# A nanobody against a phage tail assembly chaperone

The surface this nanobody covers is made of helices and loops, with aromatic and aliphatic side chains lying among charged ones. It belongs to the phage tail assembly chaperone protein known as E, 41 or 14. All structures and binding effects here are computed, and none is measured.

Target sequence: MSVYRVTPAHDPSVQVEFEVPIKGRQNPIFFSVPKLQYLPTDKADEFEEWLKENKDGDAKSDRKMTLKLIEMLVPKHLDALSKLTSGELDDISNHWFEMSKVTVPES

Starting nanobody: EVQLVESGGGVVQPGGSLRLSCAASGFTISYANMYWYRQAAGIERELIASILLFSPKDYADSVKGRFTISRDNSENTMYLQMNSLRAEDTGLYYCVKNKRVFILVPISDENLHWGQGTLVTVSS

Backbone model:
């Protein structure tokens, strides 16, 4: 009789890892975040409440959302990451969402 | 209160084009995961296109390359551009919002807000 083991959210297979070079620093920032569907329920609820309070969905919406997720999940790097260009922040959020959608790597 | 109002449906010949609109109110469309579903008579509803937070898009194989989902955040409106229409595209087209942000593929109807639908008929 087989038992299906649920993948825990801290397992490396459901983490997305980033290396972010910072202008003027020798060492890049390294951090990891869980795939979006593995966020703790309290973090997901916090983000959804934040979205309700921030109703000005304009051209800067993606930047605001990305920085809020960073604040919630990787607060120690918020100051440095908040200074990235929109293109750099878009790279982070796009990769994070894309990796959260992809389920099967090639064997 | 969330409201979704579809428009743009109609009768069109095979090979023709239509653009569907979904006017959203009660929420900011750029902060939601949005979908187009369709339903042919006697068939279960089919998810055909999605546009998610940060604007990634996905399509059912049956419409890929022919349909384009988009949104206009200044008008709080989502669109479906349908090109090269075929008879099998006939059906009722629904604008759909996910109630949850981090459920990227809808699992069940109770987590969705549905519009009333707009009818697309493709006939010669």
């Amino acid at each position: 009789m087989s038992v299906y083991r649920v993948t825990p959210a801290h397992d490396p297979s459901v983490q997305v890892e980033f290396e972010v070079p910072i202008k003027g620093r020798q060492n890049p920032i390294f951090f990891s975040v869980p795939k979006l569907q593995y966020l703790p329920t309290d973090k997901a609820d916090e983000f959804e409440e934040w979205l309700k309070e921030n109703k000005d969905g304009d051209a800067k919406s993606d930047r605001k959302m990305t920085l809020k997720l960073i604040e919630m999940l990787v607060p120690k790097h918020l100051d440095a990451l908040s200074k990235l260009t929109s293109g750099e922040l878009d790279d982070i959020s796009n990769h994070w969402f894309e990796m959260s959608k992809v389920t099967v790597p090639e064997s | 209160e969330v409201q979704l109002v579809e428009s743009g449906g109609g009768v069109v010949q095979p090979g023709g084009s239509l653009r569907l609109s979904c006017a959203a109110s009660g929420f900011t469309i750029s902060y939601a995961n949005m979908y187009w579903y369709r339903q042919a008579a006697g068939i279960e509803r089919e998810l055909i296109a999605s546009i998610l937070l940060f604007s990634p898009k996905d399509y059912a194989d049956s419409v890929k390359g022919r349909f384009t989902i988009s949104r206009d955040n200044s008008e709080n409106t989502m669109y479906l551009q349908m090109n090269s229409l075929r008879a099998e595209d006939t059906g009722l087209y629904y604008c759909v919002k996910n109630k949850r942000v981090f459920i990227l593929v809808p699992i069940s109807d109770e987590n969705l807000h549905w519009g009333q639908g707009t009818l697309v008929t493709v006939s010669s």

Numbering is sequential along each chain, with no antibody scheme, and residues are the binder's unless marked as the target's. Each mutant is compared with the parent sequence, the best design so far.

## Across the three binding loops

Does Ser55Gly + Leu104Trp hurt binding?

Result: No, it is predicted to help, and both substitutions are kept. In CDR3, Leu104 lies against target Phe97 and Ser100, whereas the larger tryptophan spans target Leu36 and Phe97, plausibly burying more nonpolar surface. Position 55 in CDR2 has no lasting contact either way, though it may still contribute.

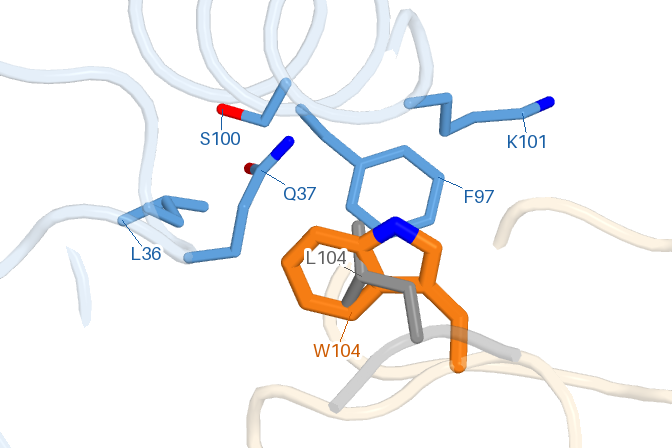
Leu104Trp, old side chain gray and new orange, with target residues including Leu36 and Phe97 in blue. Throughout, dashed lines are the polar contacts of just the one model drawn; the description keeps to bonds found in a majority of the models.

What would you expect Ser30Asn + Tyr31Trp to do to binding?

Result: Probably weaken it greatly, so the parent sequence stays. In CDR1, Ser30 hydrogen-bonds to target Ser61, and Tyr31 nestles among target Trp50, Leu51 and Met65. The mutant cannot be placed reliably, so crowding by the larger side chains is only a guess.

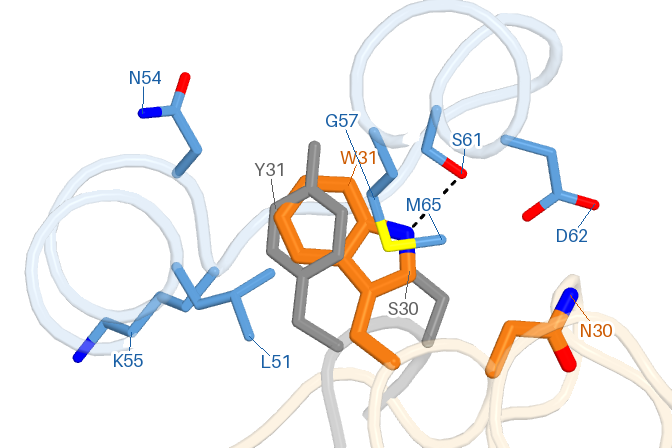
Ser30Asn + Tyr31Trp near target Leu51, Ser61 and Met65.

Ser50Trp + Val105Gly makes a better binder: agree or disagree?

Result: Agree, predicted binding improves, and both carry forward. Neither old residue holds a steady contact. Now Trp50 in CDR2 meets target Val104, and the Gly105 backbone hydrogen-bonds to target Thr103, perhaps helped by glycine's flexibility. The gain comes despite Arg100 losing its salt bridge to target Glu48.

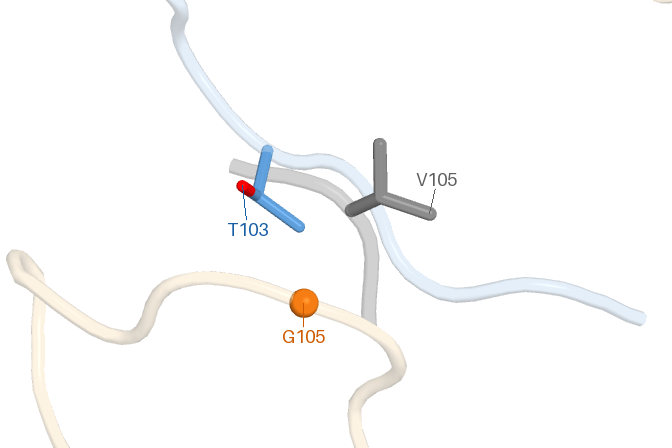
Val105Gly beside target Thr103, with the old binder overlaid on the new pose.

Does Trp50Ser + Trp104Leu help or hurt?

Result: It hurts predicted binding and is dropped. Position 50 lets go of target Val104, and position 104 trades target Leu36, Gln37, Lys101 and Val102 for target Ser100. The smaller side chains apparently cannot cover the same ground.

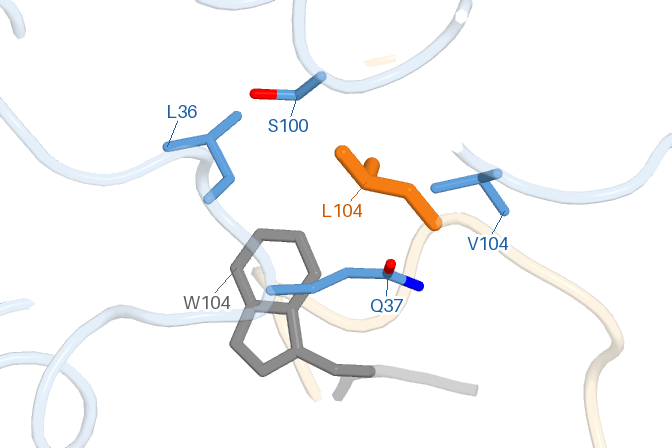
Trp104Leu near target Leu36, Gln37 and Ser100, with the old binder overlaid on the new pose.

## CDR1 and CDR3

Does Ser30Gly + Pro106Ser weaken binding?

Result: No, modelled binding strengthens, and this becomes the parent sequence. Position 30 gives up its hydrogen bond to target Ser61, and position 106 leaves target Glu106. Meanwhile Thr28 gains a hydrogen bond to the backbone of target Asp56, so glycine may let CDR1 settle differently.

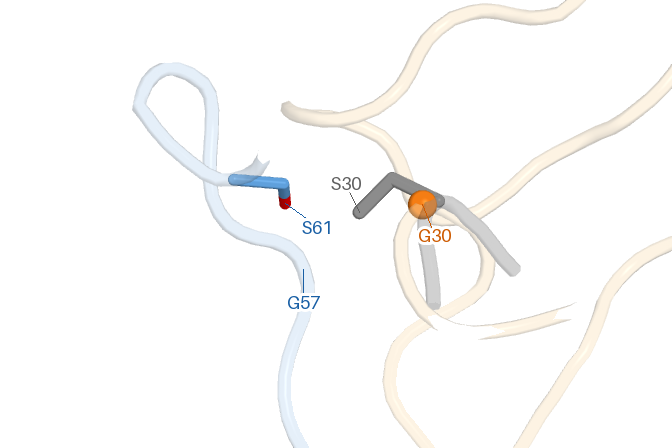
Ser30Gly beside target Gly57 and Ser61.

What, if anything, should Tyr31Met + Arg100Gln do?

Result: It is expected to weaken binding, and is set aside. Met31 keeps the tyrosine's neighbours and adds target Asn54 and Lys64, while Gln100, like arginine, rests against target Glu48. These contacts do not explain the loss.

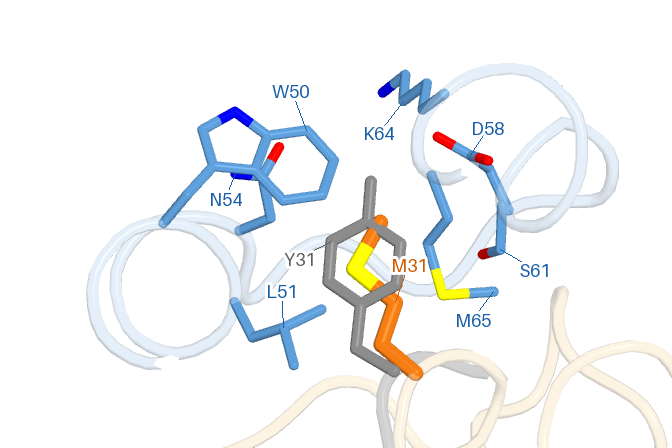
Tyr31Met among target Trp50, Leu51, Lys64 and Met65.

Phe102Leu + Ile107Leu beats the parent sequence: do you agree?

Result: Disagree; predicted binding is far worse. Phe102 sits against target Leu36, Leu39, Ala44, Phe47 and Glu48. Leucine keeps the backbone hydrogen bond to target Glu48 but no longer reaches either target leucine, suggesting an underfilled hydrophobic pocket. Position 107 touches target Pro105 either way.

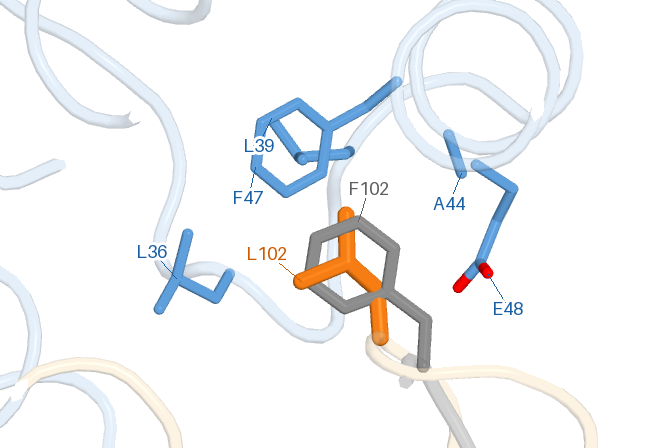
Phe102Leu with target Leu36, Leu39, Ala44 and Phe47.

Is Asp58Glu + Phe102Leu a help or a hindrance?

Result: A large hindrance to computed binding, so it is discarded. Position 58 has no stable contact before or after, and Leu102 again misses target Leu36 and Leu39. Similar losses with different partners implicate Phe102Leu, although it is never tested alone.

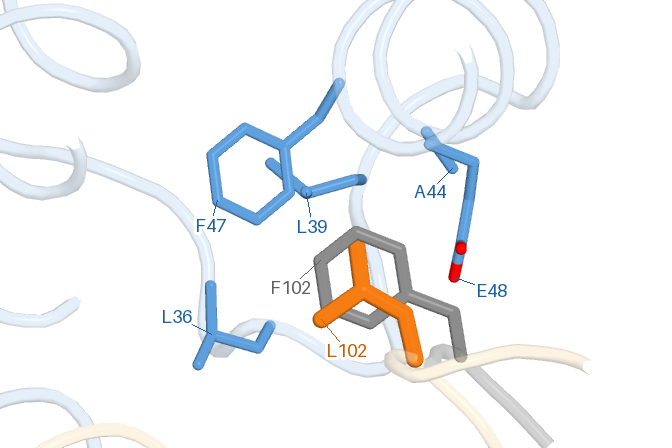
Phe102Leu beside target Leu36, Leu39, Phe47 and Glu48.

## CDR2 and the target helices

Does Tyr31His + Phe54Met hurt binding?

Result: Yes, severely in the prediction, and neither is kept. His31 loses target Trp50 and Ser61 while gaining target Lys55. Met54 exchanges target Asp62 and Ser93 for target Thr66 and Leu69. Both original rings may fit better, but their effects cannot be separated.

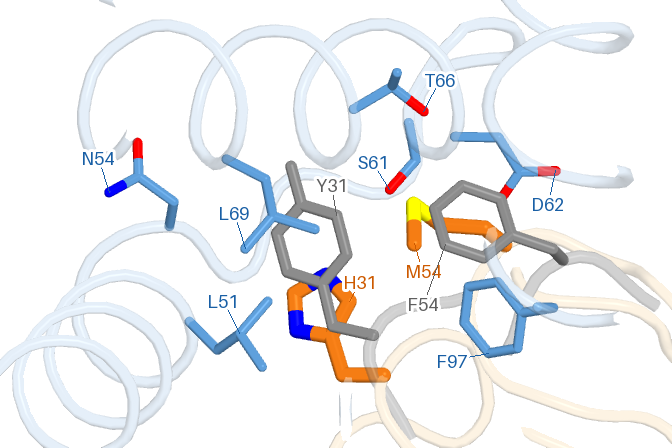
Tyr31His + Phe54Met near target Leu51, Ser61, Leu69 and Phe97.

How would you expect Leu52Tyr + Phe54Val to change binding?

Result: Probably weaken it; the parent sequence stands. Leu52 only grazes target Val102 and Val104, whereas tyrosine meets target Lys101. Val54 loses target Asp62 and gains target Asn94, and Phe102 loses its hold on target Glu48. A small branched side chain may be a poor substitute for a flat ring.

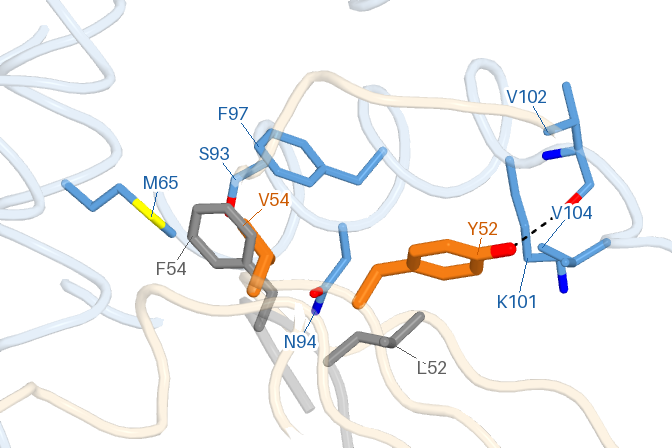
Leu52Tyr + Phe54Val with target Met65, Asn94, Phe97 and Lys101.

Phe27Trp + Leu53Lys binds better: agree or disagree?

Result: Disagree; it is predicted to bind far worse and is dropped. In the parent sequence, Phe27 skims target Asn54 and Lys55, and Leu53 leans on target Met65. A charge beside methionine could be costly, but the mutant yields no dependable structure to check.

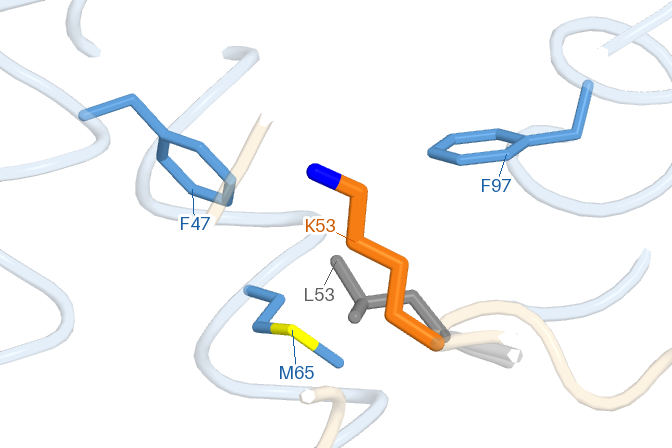
Leu53Lys near target Phe47, Met65 and Phe97, with the mutant overlaid on the earlier pose.

Does Pro56Gln + Asn98Gln help or hurt?

Result: It helps predicted binding, and both join the parent sequence. Gln56 just brushes target Asn94, Phe97 and Glu98, where proline has no regular contact, and position 98 has none either way. Tyr35, Leu52 and Ile107 gain contact with target Val104, so the benefit may be indirect.

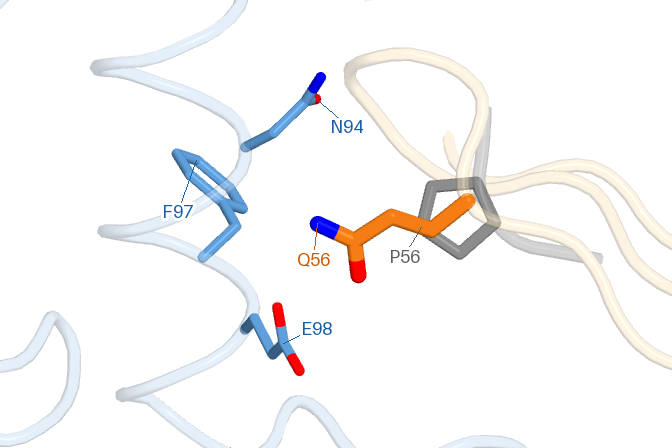
Pro56Gln near target Asn94, Phe97 and Glu98.

## The aromatic side chains

Does Tyr31Phe + Phe102Trp harm binding?

Result: Yes, the predicted loss is large, and the pair is rejected. Phe31 retains the tyrosine's neighbours despite lacking its hydroxyl. Trp102 loses target Leu39 and the backbone hydrogen bond to target Glu48, bonding instead to the backbone of target Ala44. This pocket may find tryptophan too bulky and leucine too small.

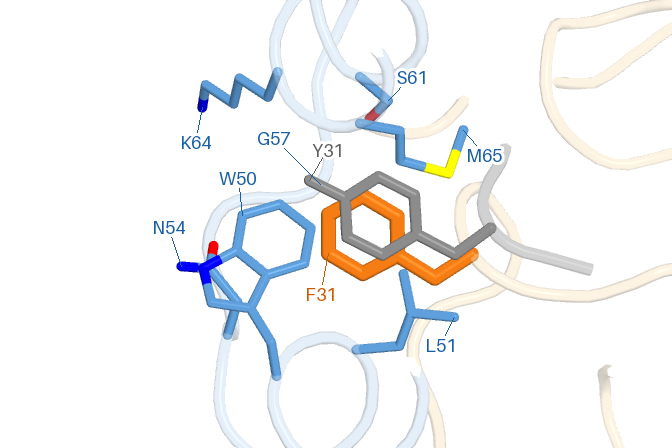
Tyr31Phe among target Trp50, Leu51, Ser61 and Met65.

What would you expect from Trp50Ser + Trp104Leu in the present parent sequence?

Result: Much weaker predicted binding, so both tryptophans stay. Ser50 loses target Val104, and Leu104 keeps target Gln37 but releases target Leu36 and Val102. As before, Arg100 regains its salt bridge to target Glu48 without rescuing the mutant.

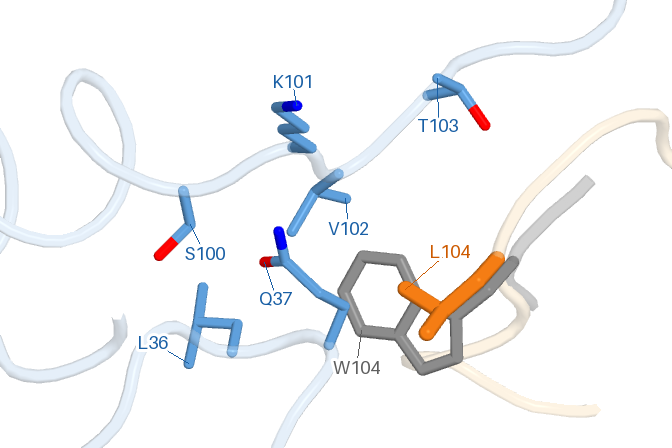
Trp104Leu with target Leu36, Gln37 and Val102.

Leu52Asn + Trp104Leu improves on the parent sequence: would you agree?

Result: Disagree; modelled binding is far worse. Leu52 normally touches target Val104, and Trp104 covers target Leu36, Gln37 and Val102. Lost hydrophobic contact is a reasonable inference, though the mutant's placement is too uncertain to confirm it.

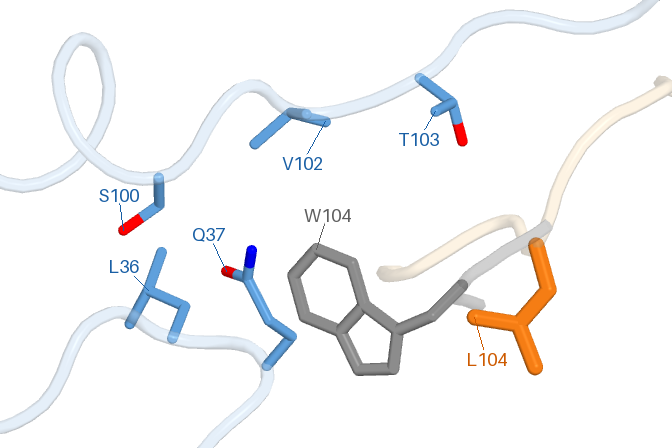
Trp104Leu near target Leu36, Gln37 and Val102, with the mutant overlaid on the earlier pose.

## The CDR1 edge and binder position 101

Does Thr28Pro + Val101Glu help or hurt?

Result: It hurts in the prediction and is not retained. Thr28 hydrogen-bonds to the backbone of target Asn54 and Asp56, while proline, which cannot donate such bonds, simply rests against target Lys55 and Gly57. Framework contacts with that loop also disappear. Glu101 keeps valine's contacts but brings a like charge near target Glu48.

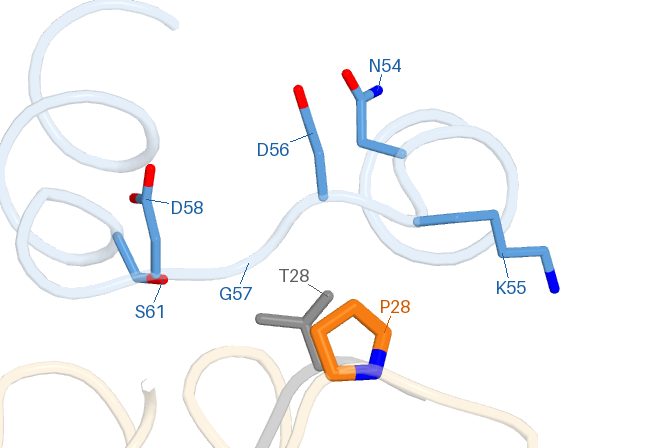
Thr28Pro beside target Asn54, Lys55, Asp56 and Gly57.

Does Gly30Pro + Val101Leu hurt binding?

Result: Yes, predicted binding falls sharply, and the parent sequence stays. Gly30 scarcely meets the target, whereas proline presses against target Gly57 and Ser61. Thr28 swaps its bonds with target Asn54 and Asp56 for target Lys55, suggesting that CDR1 shifts. Leu101 keeps valine's contacts and adds packing against target Glu48.

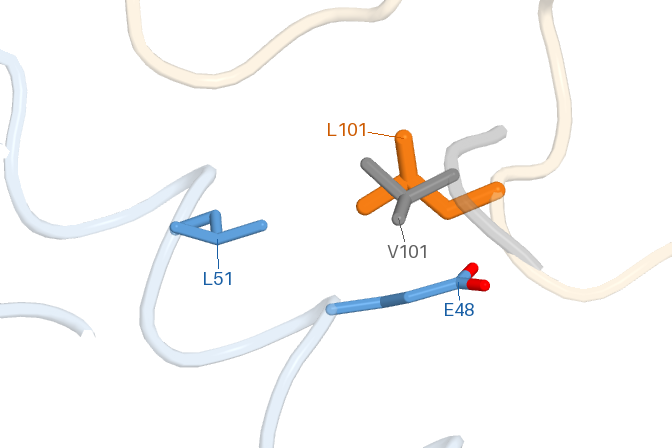
Val101Leu beside target Glu48 and Leu51.

## The whole interface

The best design overall carries Ser30Gly + Ser50Trp + Ser55Gly + Pro56Gln + Asn98Gln + Leu104Trp + Val105Gly + Pro106Ser. It is predicted to bind far better than the starting nanobody, through a confidently modelled interface.

Final sequence: EVQLVESGGGVVQPGGSLRLSCAASGFTIGYANMYWYRQAAGIERELIAWILLFGQKDYADSVKGRFTISRDNSENTMYLQMNSLRAEDTGLYYCVKQKRVFIWGSISDENLHWGQGTLVTVSS

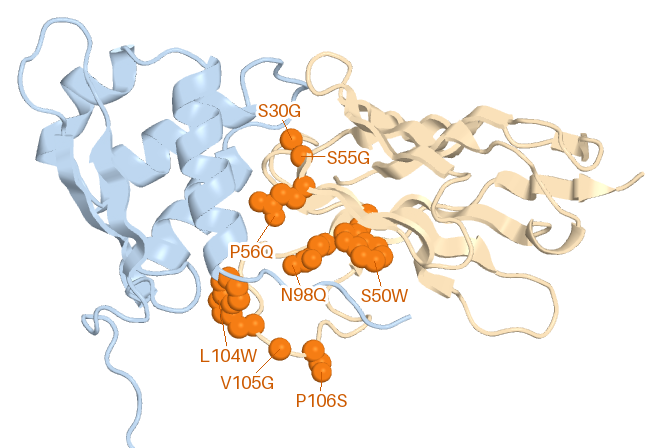
The final complex, target pale blue and binder pale orange, with side chains that differ from the start as orange spheres.

What does this target want from a binder? Because the substitutions come in pairs, each position's role is an inference, but the predictions favor aromatic rings of particular sizes: Phe102 in the pocket around target Leu36, Leu39 and Phe47, Tyr31 against target Trp50 and Leu51, and Phe54, alongside nonpolar Leu53, against target Met65 and Phe97. They also favor Trp104 reaching target Leu36 and Val102, with Trp50 and its hydrophobic neighbours gathered around target Val104.

Around these rings, the predictions favor hydrogen bonds involving backbone: Thr28 to the target's Asn54–Asp56 loop, Val101 and Phe102 to target Glu48, and Gly105 to target Thr103. They discourage resizing the rings, proline at 28 or 30, charge at 53 or 101, and giving up nonpolar contact for the Arg100 salt bridge.